Student: An arginine on one strand of the target meets a tryptophan, a tyrosine and acidic side chains from an antibody Fv. The target is a Hedgehog/Intein (Hint) domain-containing protein from Paracoccaceae.

Target: MTRSIHDSLLTRNTTCSSSIGATTLPIGTIIYTLDGALPVEYLSPGDRIVTRAGVKKLRGVLTNRSGFQLSFDRPEVFYADGAEIRAI

Starting antibody: VH: EVQLQQSGAELVKPGASVKLSCKASGYSFTELTMYWVKQRPGQGPEWIGEIYVLNLKIKFNEKFKSKATLTVDKSSSTAYIQLSSLTSEDSAVYYCSSTVWDIETYTLYEYWGQGTTLTVSS VL: DVVMTQTPKFLLVSAGDRVTITCKASQSVDDDLAWYQQKPGQSPKLLIYYASNRHTGVPDRFTGSGYGTDFTFTISAVQAEDLAVYFCQQLDSVPKTFGGGTKLEIK

Tutor: That is Arg59. Numbering is sequential along each chain, and antibody residues are marked heavy or light. All structures and binding effects here are computed, with nothing measured in an assay. Each mutant is built on and compared with the reference, the best design so far.

Student: Light Asp32 rests against target Lys57 and forms salt bridges with it and Arg59. Does light D32E send binding up, down, or leave it flat?

Tutor: Flat, as predicted, so the reference stays. The pose shifts, but glutamate keeps those contacts, suggesting that either acid can reach.

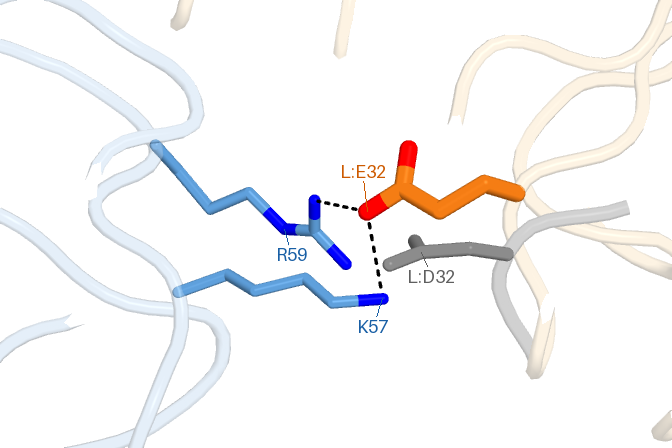
Light D32E beside target Lys57 and Arg59, with the old side chain gray, the new one orange and target residues blue. In every panel, a dashed line is a polar contact in that particular model; the discussion ignores those that don't recur across predictions.

Student: Heavy Asn55 hydrogen-bonds to the backbone of target Glu41, Tyr42 and Leu43; heavy Tyr111 makes no lasting contact. Does heavy N55D with heavy Y111S help, hurt, or do neither?

Tutor: It hurts predicted binding badly, and no reliable pose emerges. Aspartate cannot donate hydrogen bonds to backbone carbonyls as asparagine can, which may matter, though either change could be responsible.

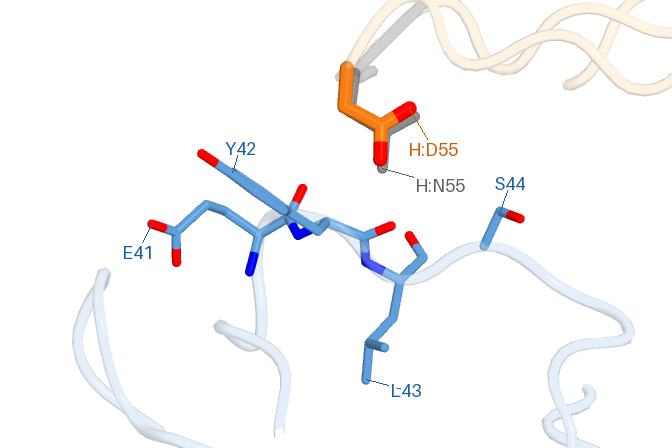
Heavy N55D, overlaid on the reference pose, near target Glu41, Tyr42 and Leu43.

Student: Heavy Glu104 grazes target Ser8, while light Asp32 pairs with target Lys57 and Arg59. Does heavy E104I with light D32G tend to improve or spoil binding?

Tutor: It is expected to spoil it severely, leaving the antibody's placement uncertain. Lost salt bridges are a plausible cause, but neither change is tested alone.

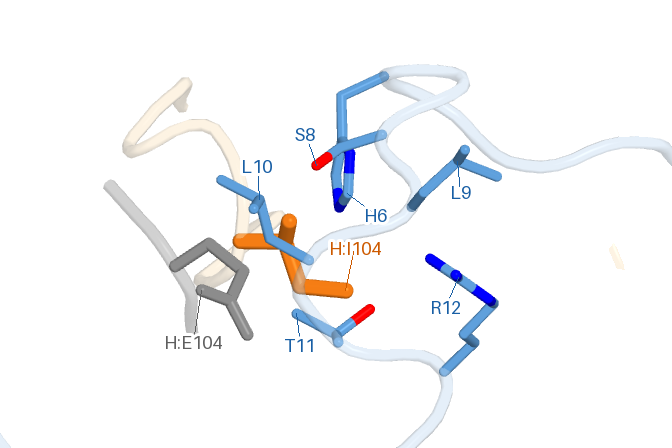
Heavy E104I, overlaid on the reference pose, near target His6, Ser8 and Leu9.

Student: Heavy Tyr52 lies against target Ser44 and Pro45, and light Tyr50 against target Arg59. Does heavy Y52N with light Y50V bind more tightly than the reference?

Tutor: No; modelled binding is far weaker, with no dependable pose. Both changes remove an aromatic ring, so packing may suffer at either site.

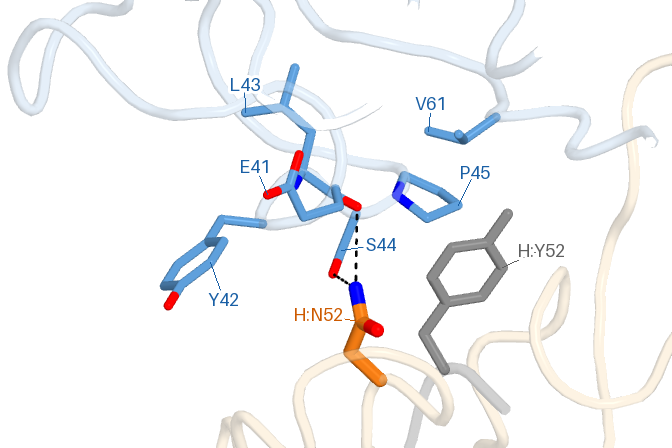
Heavy Y52N near target Leu43, Ser44, Pro45 and Val61.

Student: Heavy Y52M replaces the same ring over target Pro45. It comes with light D92Q, where the aspartate forms salt bridges with target Arg48 and Lys57 and a backbone hydrogen bond to Arg48. The consequence, in brief?

Tutor: A steep predicted decline, without a trustworthy pose. Methionine lacks the flat ring and glutamine lacks the charge; either loss could explain it.

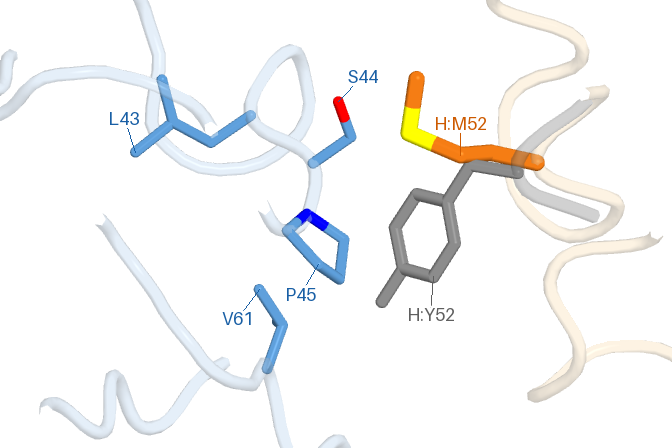
Heavy Y52M, overlaid on the reference pose, near target Ser44 and Pro45.

Student: Heavy Y52P alone replaces that tyrosine against target Ser44 and Pro45. Up, down, or flat?

Tutor: Far down in the prediction, and the complex is unresolved. This isolates the position, although proline may distort the loop as well as remove the ring's packing.

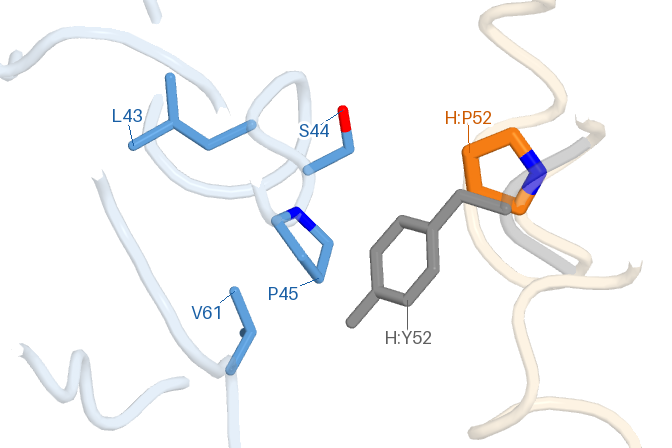
Heavy Y52P, overlaid on the reference pose, near target Ser44 and Pro45.

Student: Heavy Trp101 covers target Arg59 and Gly60 and hydrogen-bonds to Ser71. How does heavy W101G rate?

Tutor: It hurts computed binding greatly, and no clear pose remains. Target Gly60 has no side chain, so it probably offers a flat surface to the broad indole. A glycine in the antibody can neither cover it nor supply the indole's hydrogen bond.

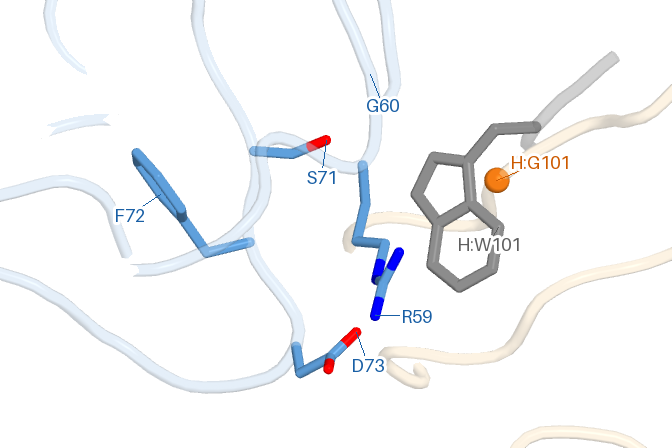
Heavy W101G beside target Arg59, Gly60 and Ser71.

Student: Heavy Tyr106 touches target Asp73, Arg74 and Ile88, and light Tyr50 leans on target Arg59. Does heavy Y106W with light Y50D improve or spoil binding?

Tutor: It is predicted to spoil it severely. In a shifted pose, the tryptophan meets target Phe72, Asp73 and Arg74. The new aspartate pairs with target Lys57 and Arg59 but sits near the like-charged Asp73, and heavy Trp101 leaves target Gly60. Repulsion or added bulk may outweigh the new salt bridges.

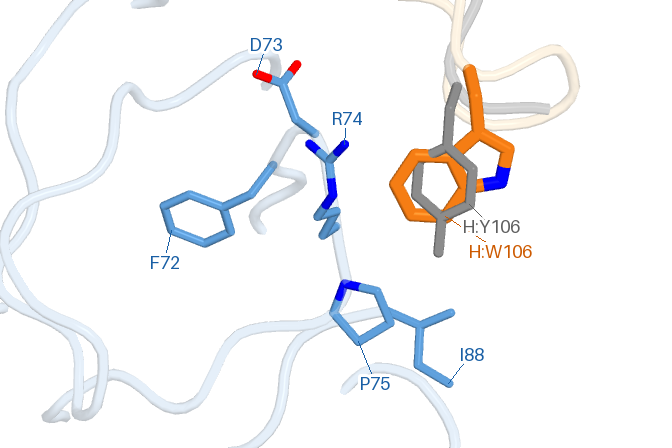
Heavy Y106W among target Phe72, Asp73, Arg74 and Ile88.

Student: Heavy Ile103 rests on target Ser71, and heavy Tyr106 on target Asp73, Arg74 and Ile88. Does heavy I103V with heavy Y106R bind more tightly?

Tutor: Yes, predicted binding is tighter, and this becomes the reference. Valine nestles against target Leu62, Ser71 and Ile88. Arginine hydrogen-bonds to the backbone of target Phe72 and Ile88 and lies along Arg74 and Pro75. A compact hydrophobe and a long hydrogen-bond donor seem to suit this patch, though the credit cannot be divided.

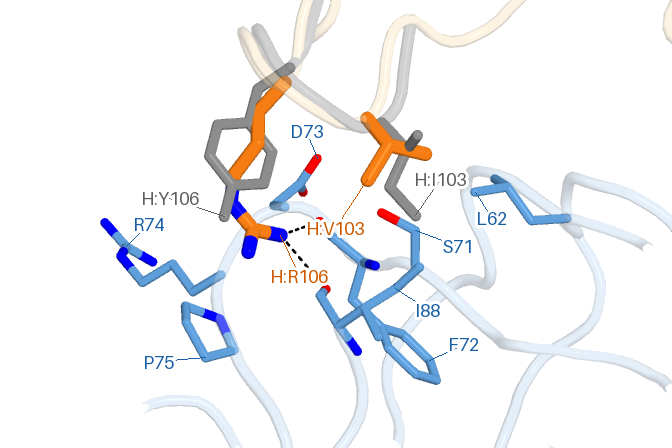
Heavy Y106R and heavy I103V among target Leu62, Ser71, Phe72, Arg74, Pro75 and Ile88.

Student: Heavy Lys59 bonds to the backbone of target Pro45 and forms a salt bridge with Asp47. What is the effect of heavy K59R?

Tutor: None to speak of is predicted, so lysine stays. Arginine keeps both contacts and adds a hydrogen bond to target Ser44, while heavy Lys57 loses its bond to the backbone of target Tyr42. The two may cancel.

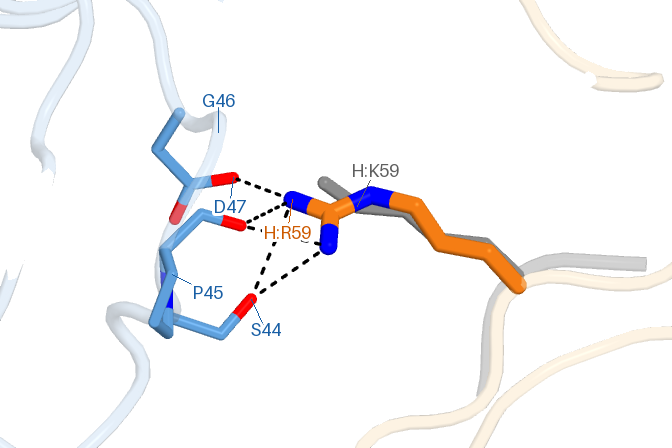
Heavy K59R beside target Ser44, Pro45 and Asp47.

Student: Light Asp31 sits near another acid, target Asp73, and light Leu91 has no persistent contact. For light D31R with light L91V, is binding up, down, or flat?

Tutor: Up, in the model, and both changes are carried forward. Arginine forms a salt bridge with target Asp73, despite being near Arg59. Valine brushes target Lys57, to which light Asp92 gains a backbone hydrogen bond, while heavy Val103 loses target Leu62. Turning repulsion into attraction is a likely reason, but valine may contribute.

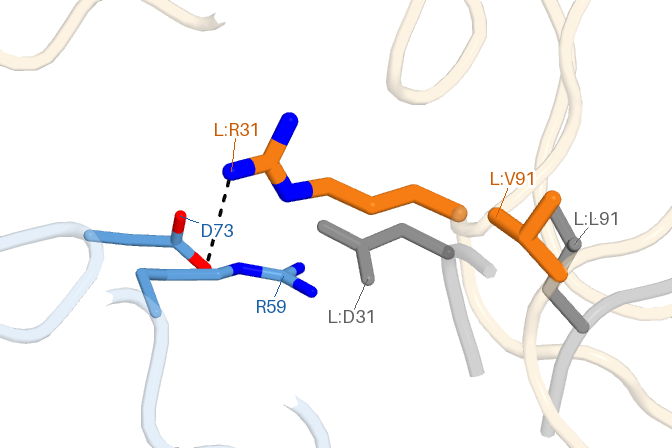
Light D31R and light L91V, with target Arg59 and Asp73.

Student: In this reference, heavy Tyr109 touches target Ile5. Is heavy Y109S helpful, harmful, or neutral?

Tutor: Harmful to predicted binding. Serine makes no stable target contact and may be too small to support the surrounding loop.

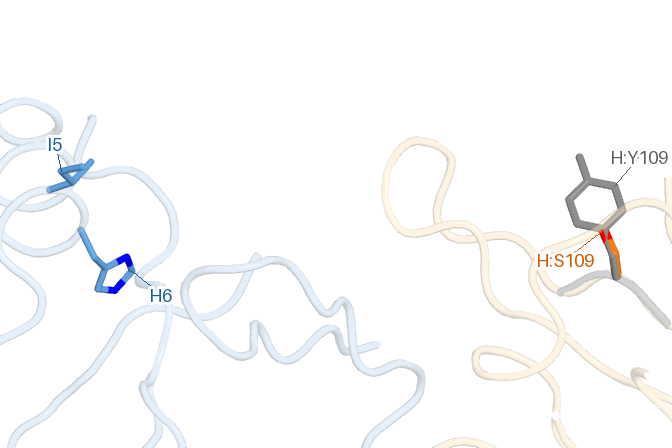
Heavy Y109S near target Ile5 and His6.

Student: Does heavy Y109F, replacing the same tyrosine against target Ile5, improve or spoil binding?

Tutor: It is expected to improve it, and becomes the reference. Phenylalanine also loses target Ile5, so that contact cannot explain the difference from serine. Elsewhere, heavy Trp101 gains target Asp73 and heavy Val103 regains target Leu62. Perhaps a ring without the hydroxyl positions the loop better.

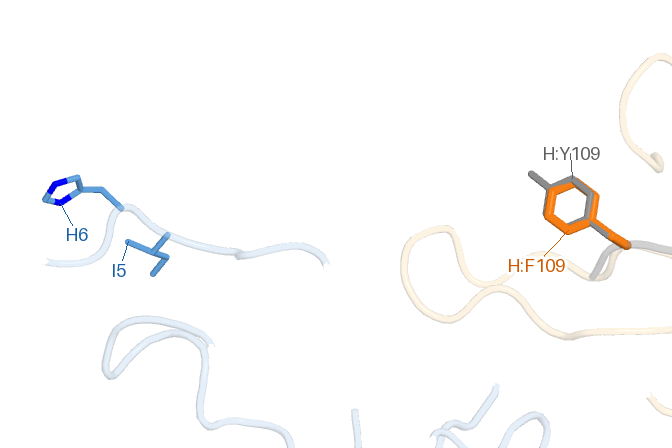
Heavy Y109F near target Ile5 and His6.

Student: Heavy Tyr52 still lies on target Ser44 and Pro45, while heavy Glu104 has no regular partner. Does heavy Y52K with heavy E104D bind more tightly?

Tutor: No; computed binding is much weaker, and the pose is uncertain. Losing the ring fits the other mutants at heavy position 52, though the shorter acid may share the blame.

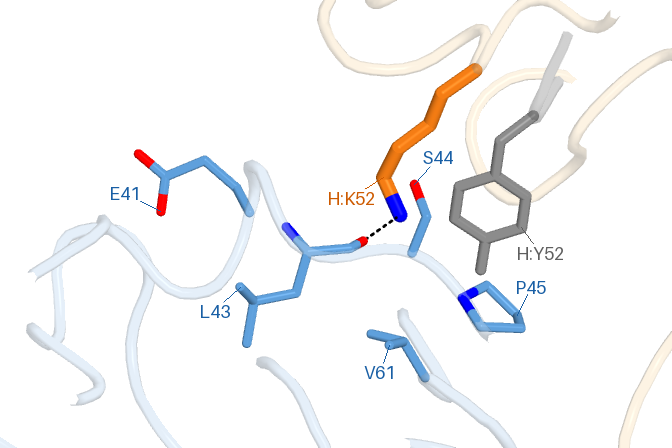
Heavy Y52K near target Glu41, Ser44 and Pro45.

Student: Heavy Trp101 now covers target Arg59, Gly60 and Asp73 and bonds to Ser71; heavy Glu104 remains unpartnered. Briefly, what follows from heavy W101D with heavy E104Y?

Tutor: A large predicted decline. The pose moves, with aspartate against target Pro45 and tyrosine just skimming Ser71, and heavy Arg106 loses its bond to the backbone of target Phe72. As with glycine, the missing indole is the likely cause, though it is not isolated here.

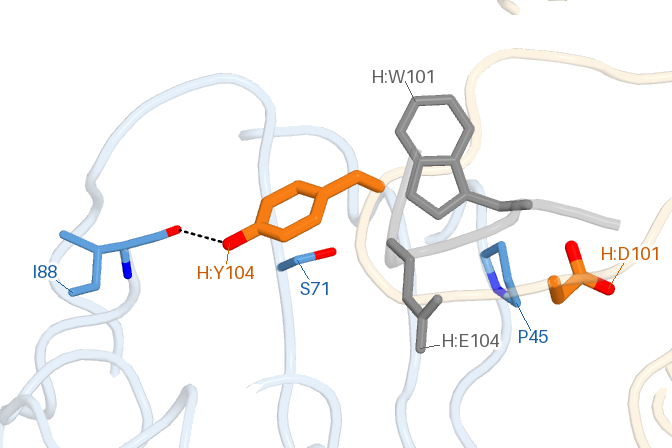
Heavy W101D and heavy E104Y near target Pro45, Ser71 and Ile88, with the old antibody overlaid on the new pose.

Student: Which design is best overall?

Tutor: The one carrying heavy I103V, Y106R and Y109F with light D31R and L91V. It is predicted to bind far better than the start, with a confidently modelled interface.

Final antibody: VH: EVQLQQSGAELVKPGASVKLSCKASGYSFTELTMYWVKQRPGQGPEWIGEIYVLNLKIKFNEKFKSKATLTVDKSSSTAYIQLSSLTSEDSAVYYCSSTVWDVETRTLFEYWGQGTTLTVSS VL: DVVMTQTPKFLLVSAGDRVTITCKASQSVDRDLAWYQQKPGQSPKLLIYYASNRHTGVPDRFTGSGYGTDFTFTISAVQAEDLAVYFCQQVDSVPKTFGGGTKLEIK

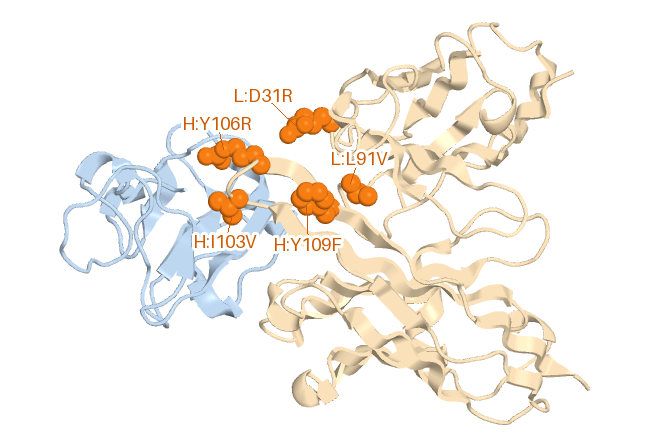
The final complex, with the target pale blue, the antibody pale orange and side chains that differ from the start as orange spheres.

Student: What does this target want from a binder?

Tutor: The predictions favor aromatic anchors: heavy Tyr52 on target Ser44 and Pro45, and heavy Trp101 over target Arg59 and Gly60, with light Tyr50 alongside. Hydrogen-bond donors at heavy 55, 57 and 59 serve the target stretch from Glu41 to Asp47. Acids at light 32 and 92 match target Arg48, Lys57 and Arg59, while light Arg31 faces target Asp73. Compact heavy Val103, backbone-binding heavy Arg106 and a plain ring at heavy 109 complete the picture, though several of these preferences rest on paired changes.

Swaps that keep the charge at light 32 or heavy 59 look neutral. The predictions argue against replacing either anchor or shrinking heavy 109 to serine and, less certainly, against neutralizing light 32 or 92 or putting acids at heavy 55 or light 50.